# A nanobody against the tryptophan loop of glutaredoxin

A tryptophan in a surface loop was the most distinctive residue of this site on the target, glutaredoxin. It lay beside a strand and a helix, among hydrophobic and acidic side chains. The structures and binding effects described here were computed, and experiments would be needed to confirm them.

Target sequence: MDSLLKQRIDALIMSSPVFVFMKGTKIMPQCGFSNNVIQIFNALNIPFETFDVLSDMEIRQGIKDYSEWPTIPQVYVNGEFIGGSDIIIEMYHSGELRDKLTSALAS

Starting nanobody sequence: EVQLVESGGGLVQPGGSLRLSCAASGFTFSNYWMSWVRQAPGKGLEWVATISYDSKKIYYVDSVKGRFTISRDNAKKSLYLQMNSLRAEDTAVYYCARNRPGTRYPTSPVGFSHRGQGTLVTVSS

The predicted pose of the binder on its target:
């Protein structure tokens, strides 16, 4: 992938311990999958940042190659891609998500 | 309730062929990279092959290159392994595995999020 695009994506991901590429914003999610991730993170009461991929088609296309994952949303924790909506829901129900986020925010 | 159910194993002579299948359910199959892993009697898990969500990237362990072919059908939520020119060393339980997101080919069990119960392949005279 283009090196400038990779640098932009790296900077976004590293701007917060918990970072989400999504369709829409936290206040106005534009798809149900993105909304599900936002609602789960709100329920866990953790800080997170988002990027609305509908606002930037270059980022929207680039993050698929970056993560080797074809769909939005995409969730990153301390720079690690951990999955999309389905994975977040699975981890939330198992308790793994709370553990991972608590560990990530603790330092 | 992720489920992976392998089938197609059996007893075959050296030089023979088998086709393994894996039926997936409970997750969005077309998002995930998928792998076959195997466990020979008394041995640890060995990674065999991996295929990307769109089938454009495919990797094999050196010992099976040219003999095995991994494929998938996203519409049928199915993963396949065509095994040709089978050898006694291919005797193992074969597992269908869903890769952890972002992992191309796992070198250990932590690289898989889920795997099936396995299907036994025995290559013997």
């Amino acid at each position: 992938m283009d090196s400038l695009l990779k640098q932009r994506i790296d900077a976004l991901i590293m701007s917060s311990p918990v970072f989400v590429f999504m369709k829409g914003t936290k206040i106005m999610p534009q798809c149900g999958f993105s909304n599900n991730v936002i609602q789960i993170f709100n329920a866990l009461n953790i800080p997170f940042e988002t990027f609305d991929v509908l606002s930037d088609m270059e980022i929207r296309q680039g993050i698929k190659d970056y993560s080797e994952w074809p769909t939005i949303p995409q969730v990153y924790v301390n720079g690690e891609f951990i999955g999309g909506s389905d994975i977040i829901i699975e981890m939330y129900h198992s308790g793994e998500l709370r553990d991972k986020l608590t560990s990530a925010l603790a330092s | 309730e992720v489920q992976l159910v392998e089938s197609g194993g059996g007893l075959v002579q050296p030089g023979g062929s088998l086709r393994l299948s894996c039926a997936a359910s409970g997750f969005t199959f077309s998002n995930y990279w998928m792998s076959w892993v195997r466990q020979a009697p008394g041995k640890g898990l060995e990674w065999v092959a991996t295929i990307s969500y769109d089938s454009k990237k495919i990797y094999y362990v050196d010992s099976v290159k040219g003999r095995f072919t991994i494929s998938r059908d996203n519409a049928k939520k199915s993963l396949y392994l065509q095994m040709n020119s089978l050898r006694a060393e291919d005797t193992a339980v074969y597992y269908c595995a869903r890769n952890r997101p972002g992992t191309r080919y796992p070198t250990s069990p932590v690289g898989f999020s889920h795997r099936g119960q396995g299907t036994l392949v025995t290559v013997s005279s």

Numbering ran sequentially along each chain, without an antibody scheme. Each variant was made from the running best and compared with it, and only predicted gains were carried forward.

## CDR1 and CDR2 at the target's loop and helix

N31T, in the binder's first binding loop (CDR1), gave a predicted loss. Asn31 had rested against the target's Trp69 and Pro70 and hydrogen-bonded to Thr71. The shorter, branched threonine may have fitted less well, although the variant could not be placed reliably.

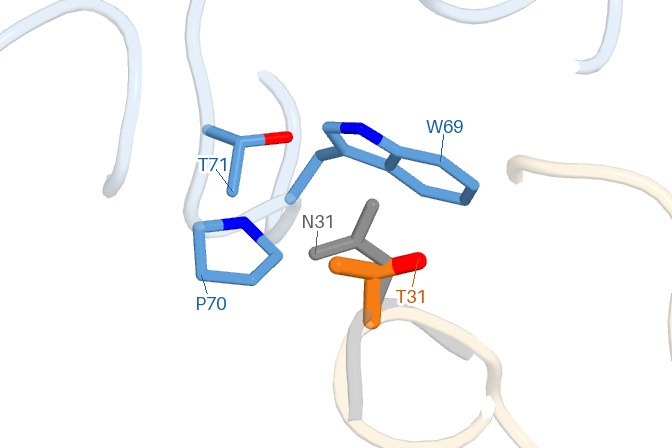
N31T beside Trp69, Pro70 and Thr71, with the old side chain gray, the new one orange and target residues blue. Each close-up shows one of several predicted models, with close polar atoms joined by dashes; the text follows the consensus of the predictions, so the two can differ.

K57R, in CDR2, left predicted binding about unchanged. Lysine's salt bridge to the target's Glu68 gave way to a glancing contact from arginine, suggesting that this particular bridge contributed little. Lys57 stayed.

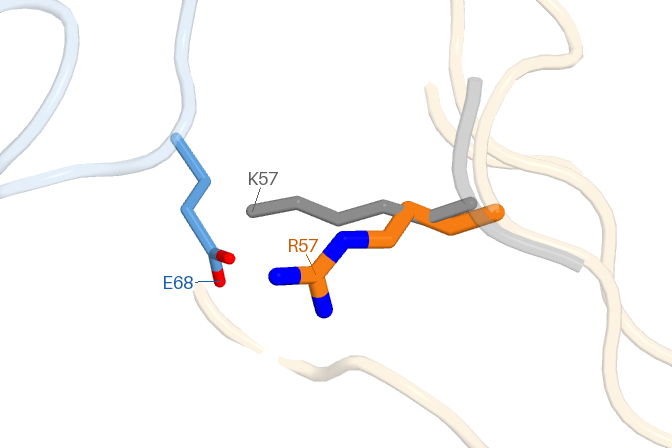
K57R near the target's Glu68.

Y32W, in CDR1, made a better predicted binder and became the running best. Like tyrosine, tryptophan lay against the target's Trp69 and Ile87, but it also hydrogen-bonded to Asp86, while the binder's Thr28 lost its bond to that residue. A broader ring carrying an NH donor plausibly suited this boundary between hydrophobic and acidic surface.

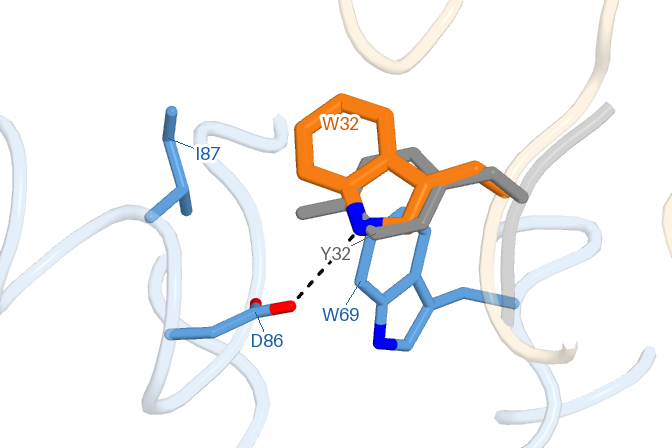
Y32W with the target's Trp69, Asp86 and Ile87.

N31D, made with Trp32 in place, brought a large predicted loss. Asn31 had touched the target's Trp69 and Pro70, and the aspartate variant had no dependable placement. Aspartate added negative charge with little change in shape, but the contacts did not explain the outcome.

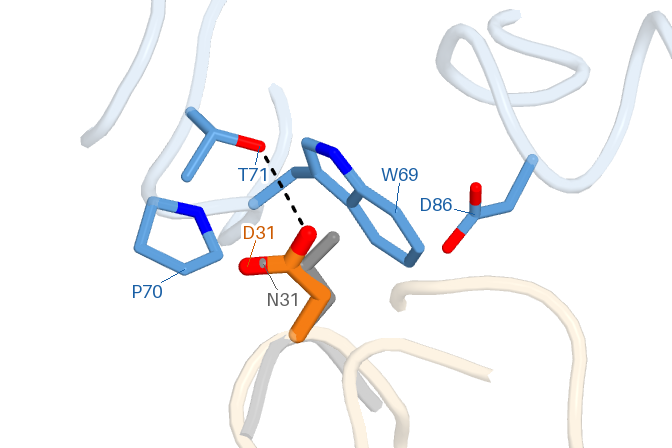
N31D with the target's Trp69, Pro70, Thr71 and Asp86.

N31Y was a far poorer predicted binder. Asparagine's fit against the target's Trp69 and Pro70 gave way to an uncertain complex, perhaps because the aromatic ring needed more room than was available.

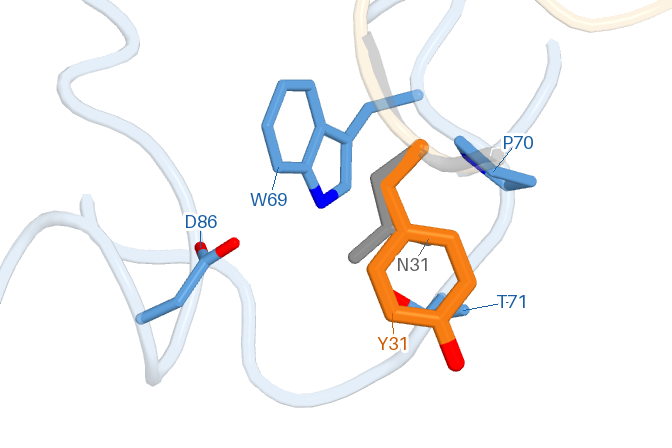
N31Y laid onto the earlier design's pose, with the target's Trp69, Pro70, Thr71 and Asp86.

F27L, also in CDR1, caused a large predicted loss. Phe27 had only grazed the target's Glu90, yet with leucine no convincing binding mode emerged. The ring may have mattered mainly as support for CDR1 itself.

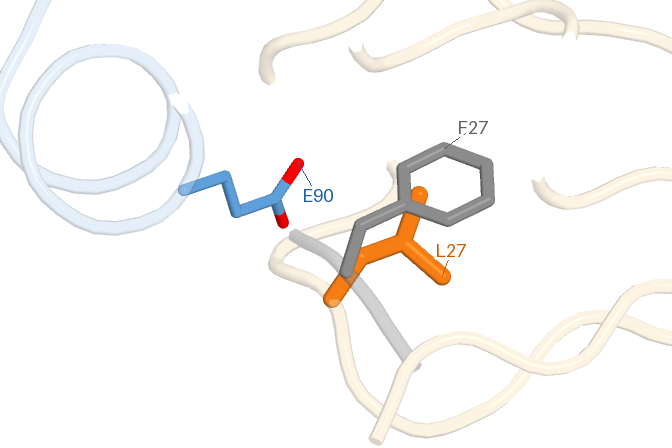
F27L near the target's Glu90.

With W33Y, the nanobody was a much poorer predicted binder. Trp33 of CDR1 had leaned on the target's Glu68 and hydrogen-bonded to its backbone. Tyrosine left the complex poorly defined, possibly because its smaller ring and differently placed donor could not do both jobs.

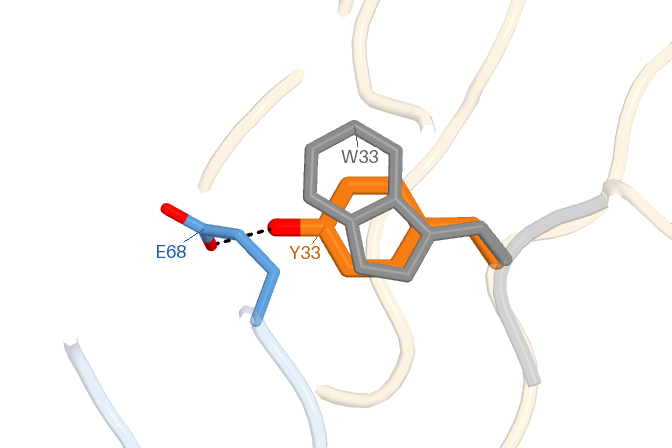
W33Y beside the target's Glu68.

## CDR3 and the target's helix and strand

R98Y, in CDR3, produced a large predicted loss. Arg98 had formed a salt bridge with Glu90 on the target's helix, and the variant found no reliable position. A neutral tyrosine could not replace that charge pairing, a likely reason for the loss.

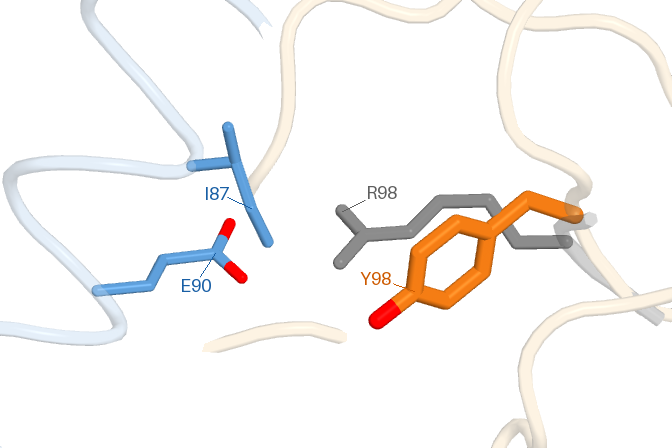
R98Y laid onto the earlier design's pose, with the target's Ile87 and Glu90.

R100K made a far poorer predicted binder. Arg100 of CDR3 had paired with the target's Glu80 in the starting design but had no persistent contact in the running best. Lysine kept the charge yet left the binding mode uncertain, so the contacts offered no clear explanation.

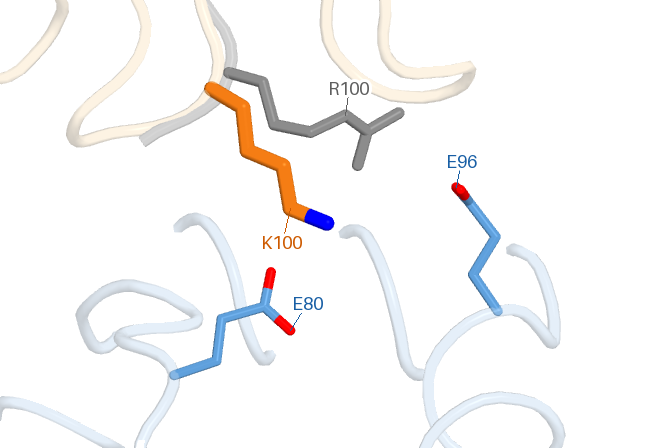
R100K with the target's Glu80 and Glu96.

P101N led to a large predicted loss. Pro101 of CDR3 had nestled against the target's Trp69 and the strand residues Phe81, Ile82 and Gly83. No trustworthy complex emerged with asparagine, which was probably too polar for this patch or too flexible to hold the loop's shape.

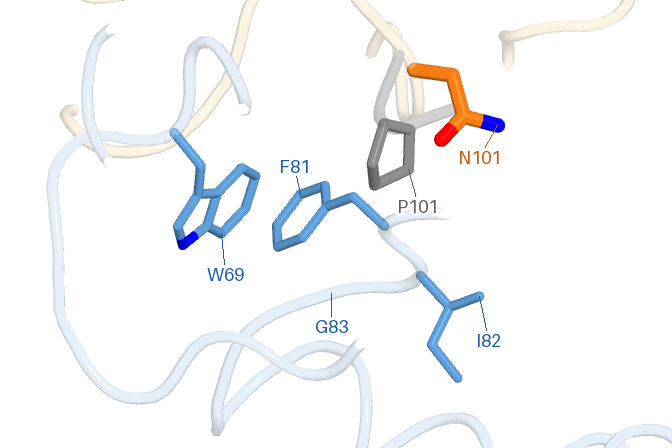
P101N with the target's Trp69, Phe81, Ile82 and Gly83.

F112I gave a predicted gain and joined Y32W in the running best. Neither side chain at this CDR3 position made lasting contact with the target, although the binder's Asn31 now also pressed against the target's Thr71. The benefit was presumably indirect, perhaps through the way the binding loops settled.

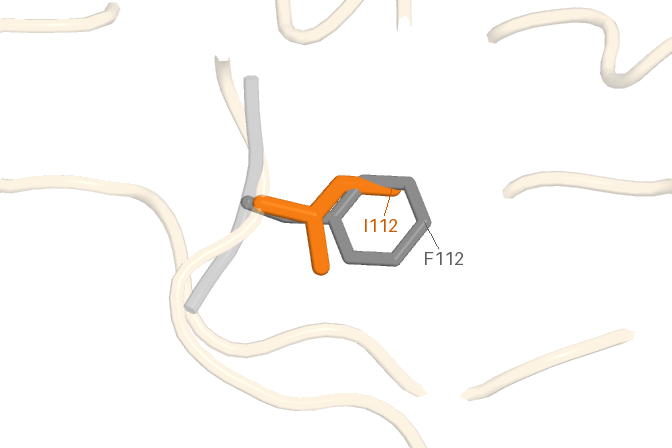
F112I, with no target residue close enough to be drawn.

## CDR1 and CDR2 around Pro70 and Asp86

F27L, now made alongside Trp32 and Ile112, was a poorer predicted binder. Phenylalanine's faint contacts with the target's Asp86 and Glu90 disappeared. Elsewhere in the binder, Trp32 stopped resting on Asp86, and Arg100 and Arg104 lost their salt bridges to Glu80 and Glu68. These scattered changes again suggested a structural role for Phe27.

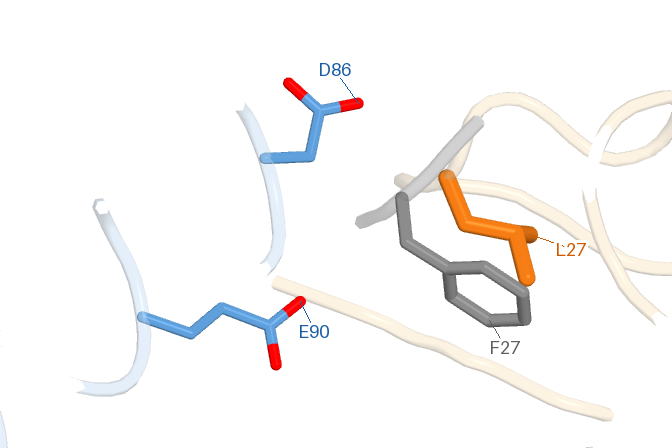
F27L with the target's Asp86 and Glu90.

Y53V, in CDR2, resulted in a large predicted loss. Tyr53 had covered the target's Glu68, Trp69 and Pro70. Valine was probably too short to reach that surface, and the variant's placement was unresolved.

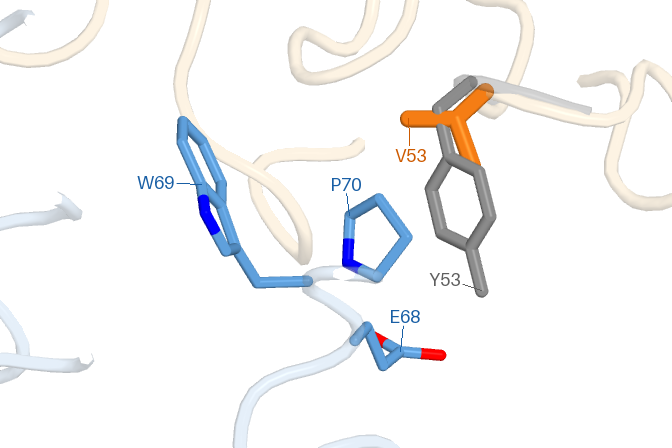
Y53V laid onto the earlier design's pose, with the target's Glu68, Trp69 and Pro70.

Y53F made no appreciable difference to predicted binding, and Tyr53 was retained. Of tyrosine's contacts, phenylalanine kept only the one with the target's Pro70. Taken with the valine result, this implied that the ring mattered more than its hydroxyl.

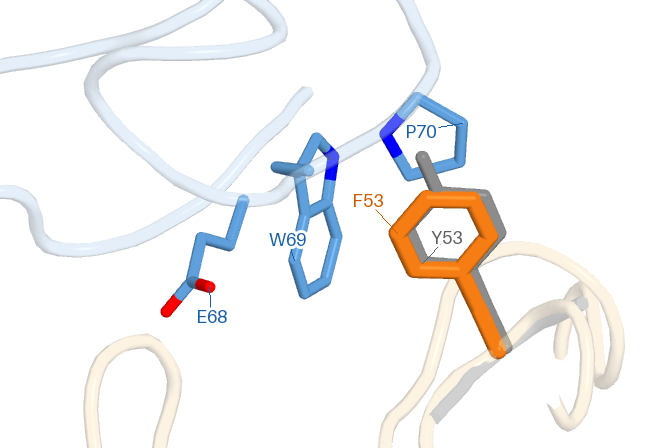
Y53F with the target's Glu68, Trp69 and Pro70.

N31D, made with both Trp32 and Ile112 present, yielded a predicted gain and entered the running best. Aspartate kept asparagine's contacts with the target's Trp69, Pro70 and Thr71, including the hydrogen bond to Thr71. It also brought negative charge close to the target's Asp86, normally a cost. However, the binder's Thr28 gained hydrogen bonding to Asp86, including through backbone, which may have compensated.

The same replacement had given a large predicted loss before F112I, the only difference between the two backgrounds. Its value therefore seemed to depend on the rest of the binder.

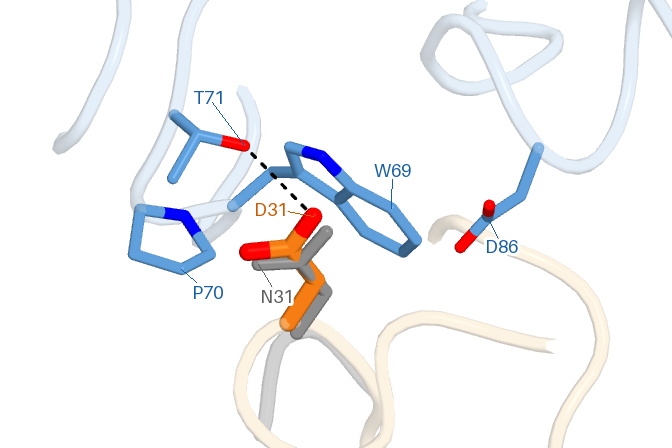
N31D beside the target's Trp69, Pro70, Thr71 and Asp86.

W32Y, a return to the starting residue, made a much poorer predicted binder. Trp32 had contacted the target's Trp69 and Ile87 and hydrogen-bonded to Asp86, whereas the tyrosine variant could not be positioned with confidence. Both directions of this exchange thus favored tryptophan.

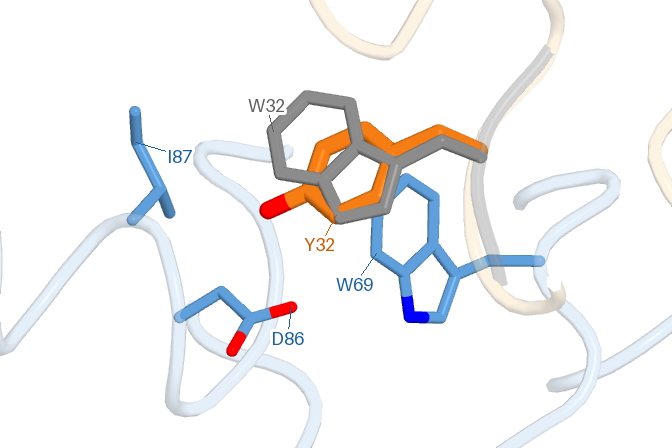
W32Y laid onto the earlier design's pose, with the target's Trp69, Asp86 and Ile87.

## The target's Glu90 and Glu68

R98T brought a large predicted loss. It removed the CDR3 salt bridge to the target's Glu90 and left no well-defined complex. A small polar residue had now fared like a bulky aromatic one, pointing to a need for arginine's charge and reach.

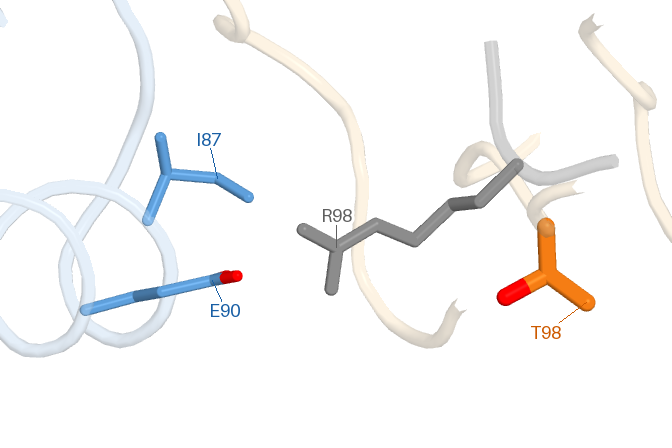
R98T with the target's Ile87 and Glu90.

W33Y, repeated on the updated running best, was again a far poorer predicted binder. Tryptophan had still lain against the target's Glu68 and bonded to its backbone, while tyrosine gave no credible arrangement. The apparent need for the indole ring held in both backgrounds.

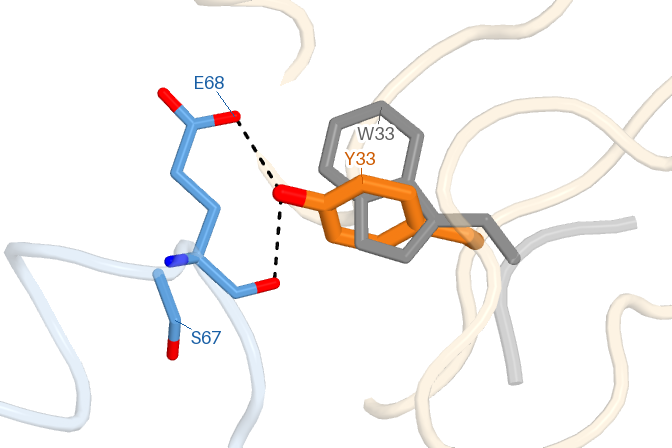
W33Y with the target's Ser67 and Glu68.

R104H, in CDR3, gave a large predicted loss. Histidine touched and hydrogen-bonded to the target's Glu68, but arginine's salt bridge was gone, as was the one between the binder's Arg100 and the target's Glu80. A shorter, mostly neutral side chain apparently could not substitute for the charge pair.

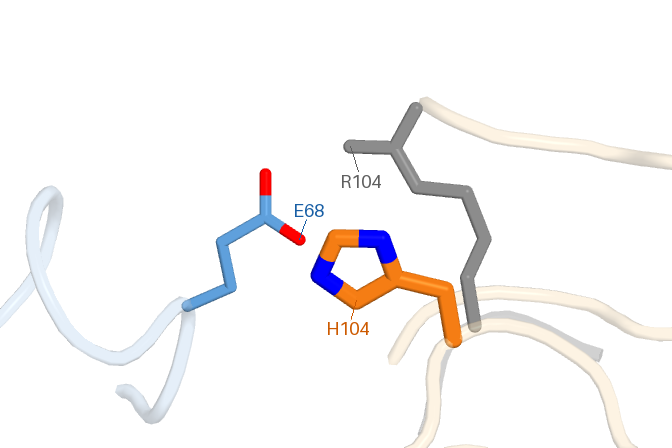
R104H beside the target's Glu68.

## The whole interface

The overall best design carried N31D/Y32W/F112I and was a far better predicted binder than the start, with a confidently modelled interface.

Final sequence: EVQLVESGGGLVQPGGSLRLSCAASGFTFSDWWMSWVRQAPGKGLEWVATISYDSKKIYYVDSVKGRFTISRDNAKKSLYLQMNSLRAEDTAVYYCARNRPGTRYPTSPVGISHRGQGTLVTVSS

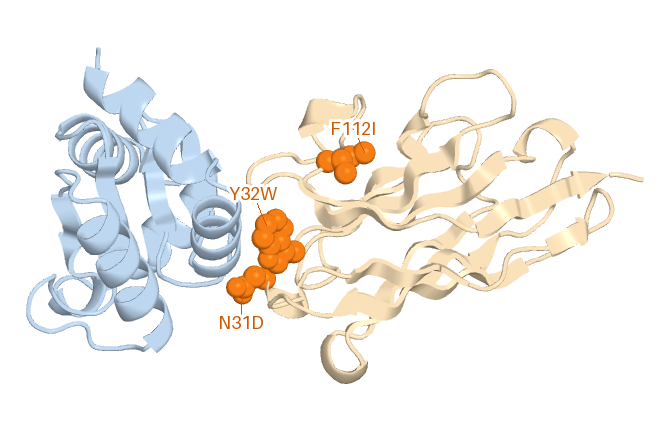
The final complex, with the target pale blue, the binder pale orange and the side chains of N31D/Y32W/F112I as orange spheres.

The predictions favored a binder that met the target's Trp69 loop and neighboring hydrophobic surface with rings: tryptophan at 32 and 33, tyrosine or phenylalanine at 53, and proline at 101. They also favored arginine at 98, 100 and 104, facing the target's Glu90, Glu80 and Glu68 respectively, while position 57 accepted lysine or arginine. Thr28 supplied hydrogen bonding to the target's Asp86. Phe27 and Ile112 were preferred despite little or no direct contact, and aspartate was preferred to asparagine at 31 only with Ile112 present.

The replacements to avoid, on these predictions, were threonine or tyrosine at 31, smaller side chains at 27, 32 or 33, valine at 53, asparagine at 101, and loss of the CDR3 arginines, even to lysine at 100.